Scientist: What are the two sequences?

Colleague: The target is a bacterial DUF3597 domain-containing protein, possibly just one domain of it: MPAAGSAAPASGSVDVGAILDAAVKKSGQALNWKTSIVDLIKALGLDSSLQHRKELAQELGYTGDINDSATMNVWLHKQVIQKLKDSGGKLPAGL

The starting design, our first template, is a 92-residue minibinder: LLAIMRKLERALRDLERVNRDAGGVLDDHVRSSRRKVRRYRRLVRRYERDGAPEAARRELSTRIKILLIKIMFLIVAYERIARRLRRERANQ

Structure prediction before any mutation:
């Protein structure tokens, strides 16, 4: 069985990491969803534009400089990953 | 196939609730997701009834799971705004 606890359902949830890997493979693009919020959003077929990311950051409670997009994106990625975990999603170790 | 399809259907209902609370901001995403959920449900029923090659079952399972994660993302991204707007209406 997987080292991260369970490859099957855990806490009534879904293996998000495996599924995002599959979405990236199907897209045919070199998307690094593990480190990039832009790539994570693209892998899901959603609007990854800077304006949408700014709106998302504000809605999630970002208090930093919204014009510093590198810092905002790192924060956004961490928030989205944490919220997916909190909803019972399984993610690879180190995330 | 049936277990993941049930999870997808449940997630769609949650997205619909979040969208209503958020004033319909996700109407296009909800409409698109409902069409896909309907299609996938029909395919799951057919594959379970008539059988299907393992590769086809895996492909359908993958598509269901990708839509499920997309819906989970939309829920977590918009749940805070939905709660805020609901609170604002309740304070009137």
């Amino acid at each position: 069985m997987p080292a991260a606890g369970s490859a099957a359902p855990a806490s009534g949830s879904v293996d998000v990491g495996a599924i995002l890997d599959a979405a990236v493979k199907k897209s045919g693009q070199a998307l690094n969803w593990k480190t990039s919020i832009v790539d994570l959003i693209k892998a899901l077929g959603l609007d990854s534009s800077l304006q949408h990311r700014k709106e998302l950051a504000q809605e999630l409670g970002y208090t930093g400089d919204i014009n510093d997009s590198a810092t905002m994106n790192v924060w956004l990625h961490k928030q989205v990953i944490q919220k997916l975990k909190d909803s019972g999603g399984k993610l690879p170790a180190g995330l | 196939l049936l277990a993941i399809m049930r999870k997808l259907e449940r997630a769609l209902r949650d997205l619909e609730r979040v969208n209503r609370d958020a004033g319909g901001v996700l109407d296009d995403h909800v409409r698109s997701s409902r069409r896909k959920v309907r299609r996938y449900r029909r395919l799951v029923r057919r594959y379970e009834r008539d059988g299907a090659p393992e590769a086809a079952r895996r492909e359908l399972s993958t598509r269901i799971k990708i839509l499920l994660i997309k819906i989970m993302f939309l829920i977590v991204a918009y749940e805070r705004i939905a709660r805020r707007l609901r609170r604002e209406r309740a304070n009137q």

Scientist: What does the site look like?

Colleague: It is largely helical and hydrophobic, and the binder meets it mainly with helix 3. Binder I69 rests against target V14, V16, I19 and L44, and binder F73 against target L40, I41, L44, L46 and V80. Salt bridges flank this core, joining binder E59 to target K26 and binder R84 to the target's own E59. All structures and outcomes here are computational predictions assessed at the interface, not measurements.

Scientist: What does R84L, in helix 3, do in the first round?

Colleague: It is expected to reduce affinity. Leucine cannot keep arginine's salt bridge to target E59, and the variant has no reliable placement on the target. The lost charge pair is a likely cause.

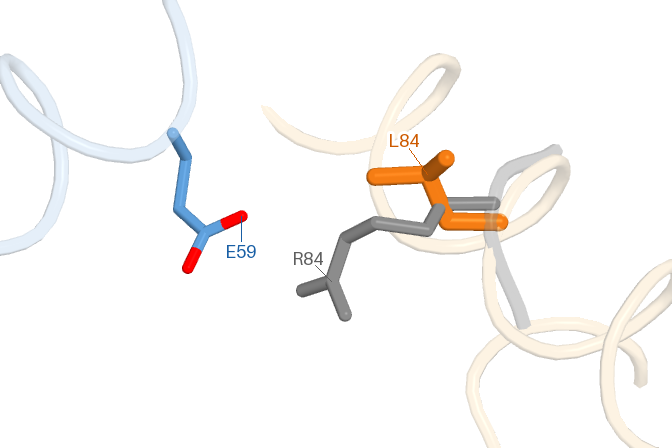
R84L laid onto the earlier design's pose near target E59, with the old side chain gray, the new one orange and the target's residues blue. In every panel, a dashed line is a polar contact in that particular model; the text follows the consensus of the predictions, so the two can differ.

Scientist: And K65L, on the same helix?

Colleague: It underperforms the template in silico. The lysine lies against target I19, whereas with leucine the binding arrangement is uncertain. Lysine may suit this spot because its flexible stem offers hydrophobic contact while its charged tip can stay in water.

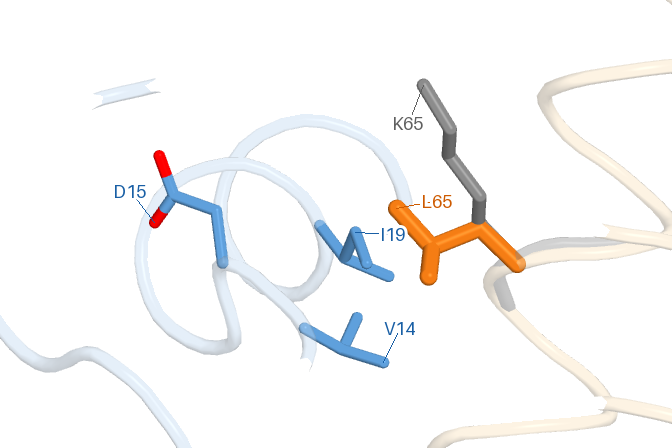
K65L laid onto the earlier design's pose, with target V14, D15 and I19.

Scientist: What about K70W, also in helix 3?

Colleague: Predicted affinity falls. The lysine leans on target L46, and the tryptophan variant cannot be placed with confidence. Its large, rigid ring may be hard to accommodate.

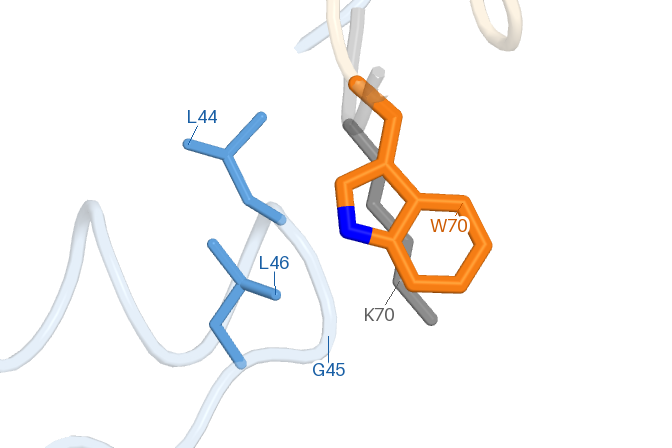
K70W beside target L44, G45 and L46.

Scientist: How does K65I fare?

Colleague: It is expected to reduce affinity. Lysine's contact with target I19 gives way to a poorly defined complex, as with leucine. A hydrophobic neighbour apparently does not guarantee that a purely hydrophobic side chain fits.

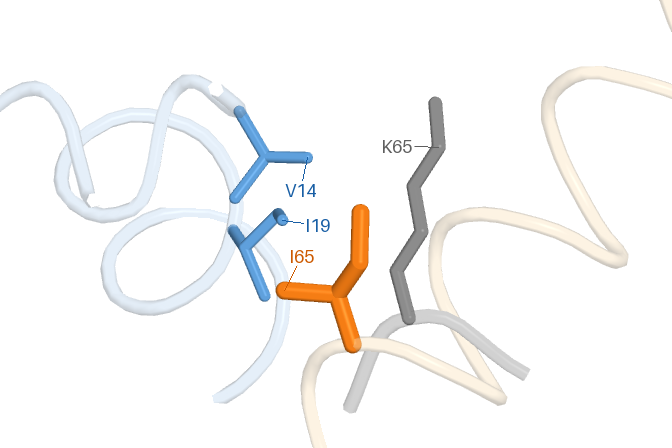
K65I with target V14 and I19.

Scientist: What happens with R80K, further along helix 3?

Colleague: Predicted affinity is about the same, so the template stays. Either side chain only grazes target E59, L60 and G61, and the charge is conserved. Binder K7 picks up a contact with target S11, without evident benefit.

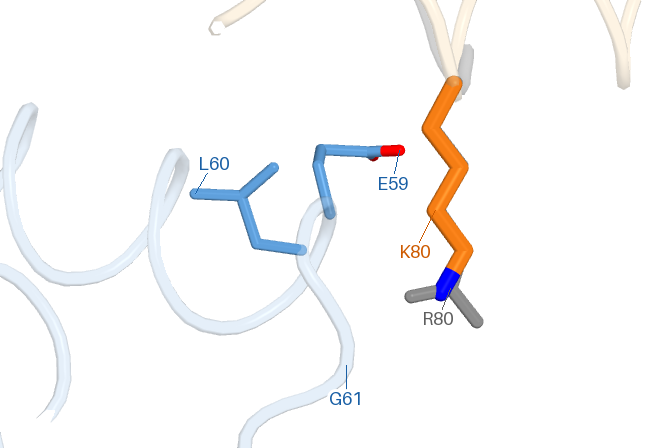
R80K near target E59, L60 and G61.

Scientist: And A77V, a helical turn away?

Colleague: It is expected to enhance affinity, and it becomes the template. Alanine scarcely reaches target L56, E59 and L60. Valine settles against target L56, as does neighbouring binder Y78. The two added methyl groups probably fill spare room beside the target's leucines.

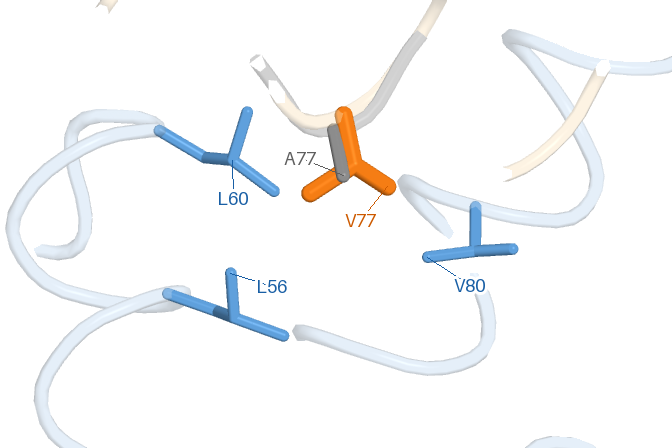
A77V among target L56, L60 and V80.

Scientist: What does H29R do, over in helix 2?

Colleague: It underperforms the new template in silico. Histidine hardly meets target L46, while arginine lies against it. The contacts do not explain the decline, but they show that an added contact need not help.

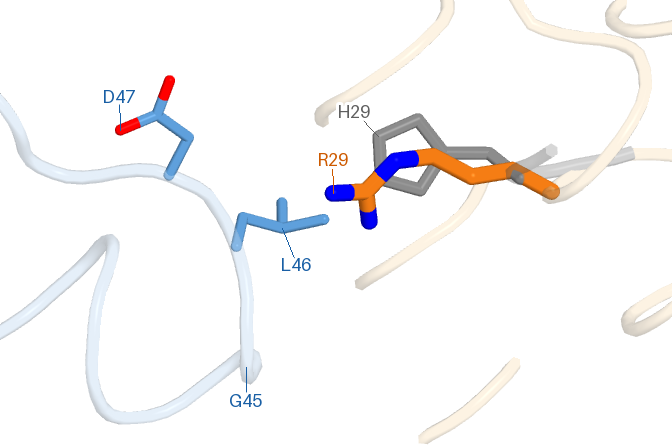
H29R beside target G45, L46 and D47.

Scientist: Back in helix 3, what about R84E?

Colleague: It is expected to reduce affinity sharply. The arginine pairs with target E59, and with glutamate no dependable complex emerges. Two negative charges would plausibly repel, so both this and R84L suggest that the positive charge matters.

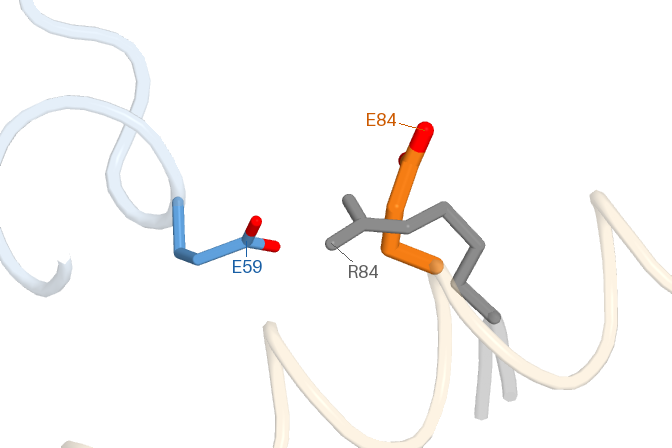
R84E with target E59.

Scientist: How does K65L behave now that the template carries V77?

Colleague: It again underperforms in silico. Lysine still contacts target I19 in the template, and the leucine variant's position is again unresolved. The preference for lysine holds in both backgrounds.

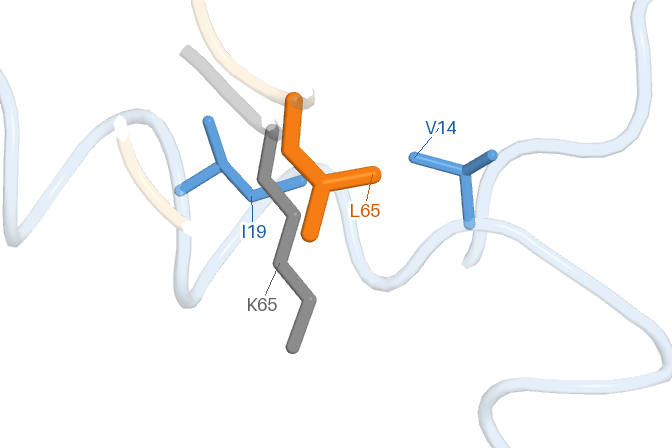
K65L with target V14 and I19.

Scientist: What comes of I69V, in the middle of helix 3?

Colleague: It outperforms the template in silico by a wide margin and is carried forward. In the outgoing template, isoleucine touches target V14, V16 and I19. Valine gives up V14, keeps the others and reaches target L20 and L44. Binder K70 also gains target L44 and binder V76 gains target L84, while binder I66 loses target K26. Removing one carbon may let the helix sit more snugly.

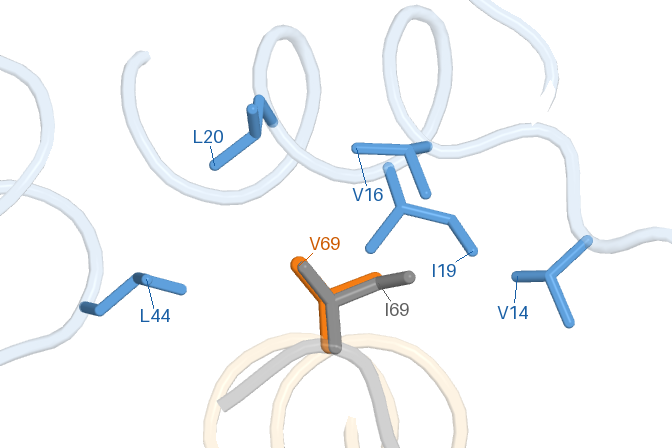
I69V among target V14, V16, I19, L20 and L44.

Scientist: And V69S at that same position?

Colleague: A large drop in affinity is predicted. Valine nestles among target V16, I19, L20 and L44, but the serine variant finds no convincing fit. Serine offers less nonpolar surface, and its hydroxyl is costly to bury. Taken with isoleucine, this suggests the position needs a compact but still hydrophobic side chain.

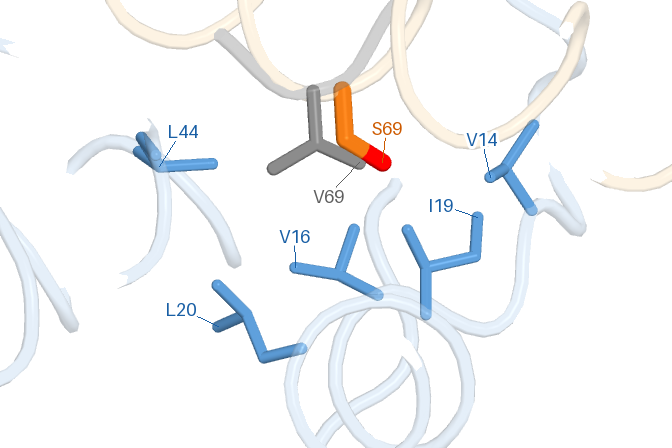
V69S among target V14, V16, I19, L20 and L44.

Scientist: What does the round with I81R, later in helix 3, show?

Colleague: The substitution is expected to enhance affinity, and it joins the template. Isoleucine merely rests against target E59, while arginine keeps that contact and adds a salt bridge. The better charge match seems to outweigh the packing lost between binder F73 and target I41, binder V76 and target L84, and binder V77 and target L56.

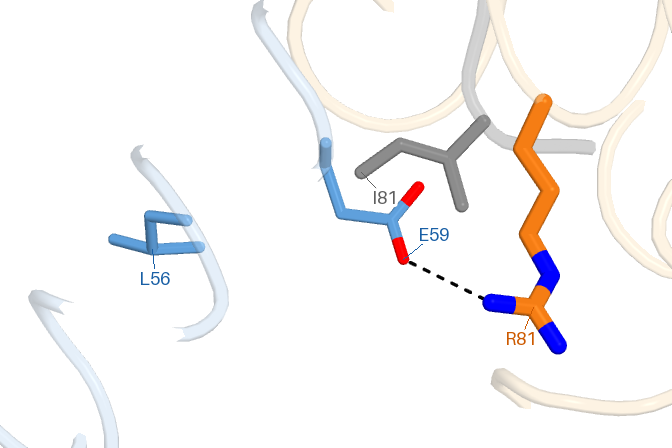
I81R with target L56 and E59.

Scientist: How about V76A, on the same helix?

Colleague: It performs about level with the template in silico and is not kept. Alanine contacts target K83 as valine does, and binder V77 gains contacts with target L56 and E59. Valine's extra bulk appears dispensable at position 76.

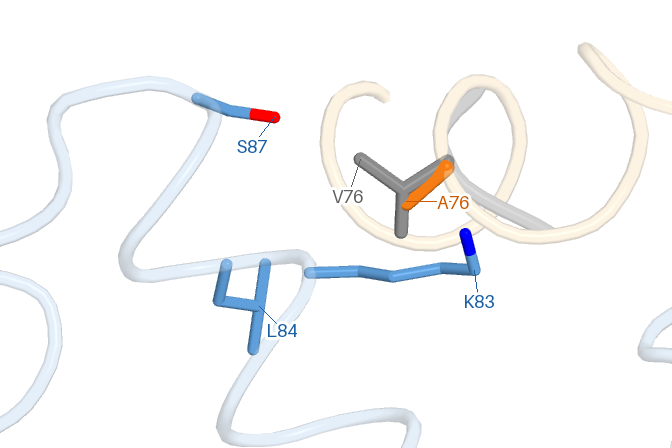
V76A beside target K83, L84 and S87.

Scientist: And V77Y next door?

Colleague: It is expected to reduce affinity greatly. In this template valine sits against target L60. Tyrosine instead contacts target E55 and L56, with a hydrogen bond to E55. Binder F73 regains target I41, but binder R63, M72 and Y78 lose their packing with target K26, V14 and E59, respectively. The ring may shift the whole helix, making valine a good size between alanine and tyrosine.

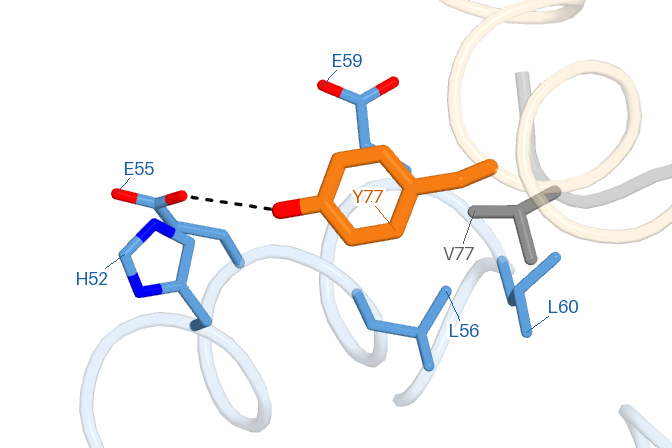
V77Y with target H52, E55, L56, E59 and L60.

Scientist: What does F73Y do, one turn back?

Colleague: Predicted affinity hardly moves, and phenylalanine stays. Both rings contact target L40, L44, L46 and V80. Binder K7 gains a hydrogen bond to the backbone of target G12, and binder V77 gains target L56. Meanwhile binder M72 loses target L84, and target E59 loses its contact with binder Y78 and its salt bridge with binder R81. These changes may cancel out.

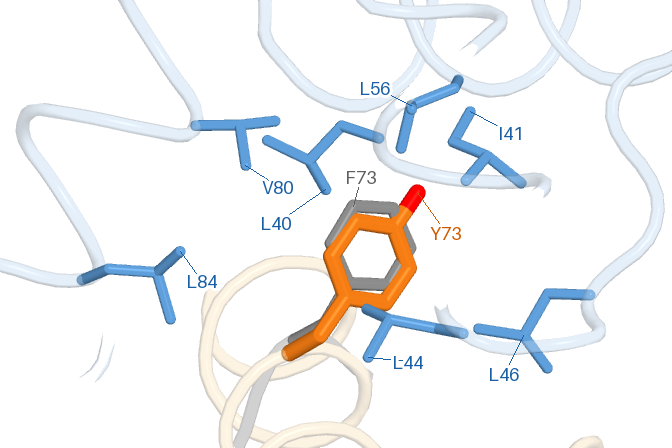
F73Y among target L40, I41, L44, L46, L56, V80 and L84.

Scientist: What about the charge reversal K70E?

Colleague: It roughly matches the template in silico and is not adopted. Glutamate lies against target L46 just as lysine does. Binder K7 gains a hydrogen bond to the backbone of target G12, and binder F73 gains target I41. Given the tryptophan result, a slender, flexible shape may matter more here than the sign of the charge.

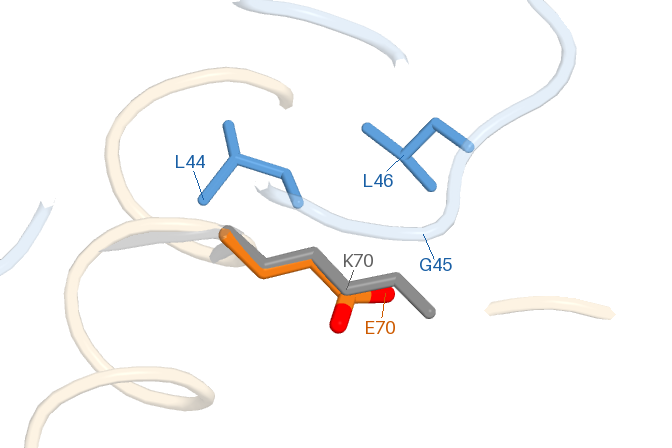
K70E beside target L44, G45 and L46.

Scientist: And K7R, in helix 1?

Colleague: No real change in affinity is expected, so the template stands. Lysine skims target S11, G12 and S13, and arginine skims target G12 and V14. Neither engages this loop firmly, which probably explains the tolerance.

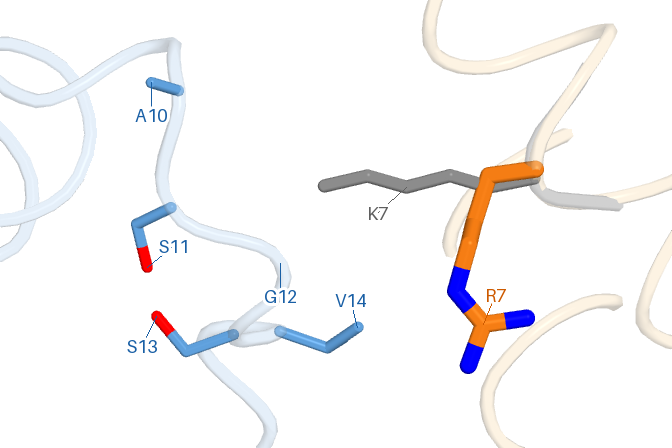
K7R near target A10, S11, G12, S13 and V14.

Scientist: Which design ranks best overall?

Colleague: The one carrying I69V+A77V+I81R, which far outperforms the start in silico and has a confidently predicted interface: LLAIMRKLERALRDLERVNRDAGGVLDDHVRSSRRKVRRYRRLVRRYERDGAPEAARRELSTRIKILLVKIMFLIVVYERRARRLRRERANQ

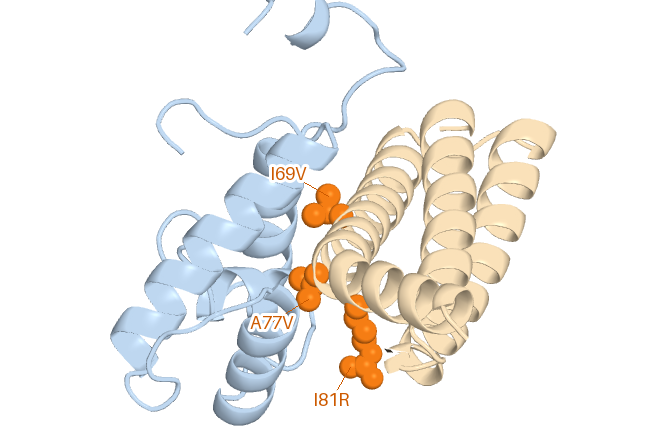
The whole final complex, with the target pale blue, the binder pale orange and the side chains of I69V+A77V+I81R as orange spheres.

Scientist: So what does this target want from a binder?

Colleague: The predictions favor a helix whose hydrophobic side chains are closely sized to the site. Valine does best at binder position 69, against target V16, I19 and L44, and at position 77, against target L60. Between them, phenylalanine or tyrosine at 73 covers target L40, L44, L46 and V80.

Around that core, they favor arginine at binder position 81, paired with target E59. Arginine is also preferred at 84, although its salt bridge is not among the final design's contacts. Lysine suits 65, and either lysine or glutamate suits 70. Conservative substitutions at 7, 76 and 80 make little difference.

They disfavor serine at binder position 69, bulky rings at 70 and 77, branched hydrophobic residues at 65, arginine at 29, and leucine or especially glutamate at 84.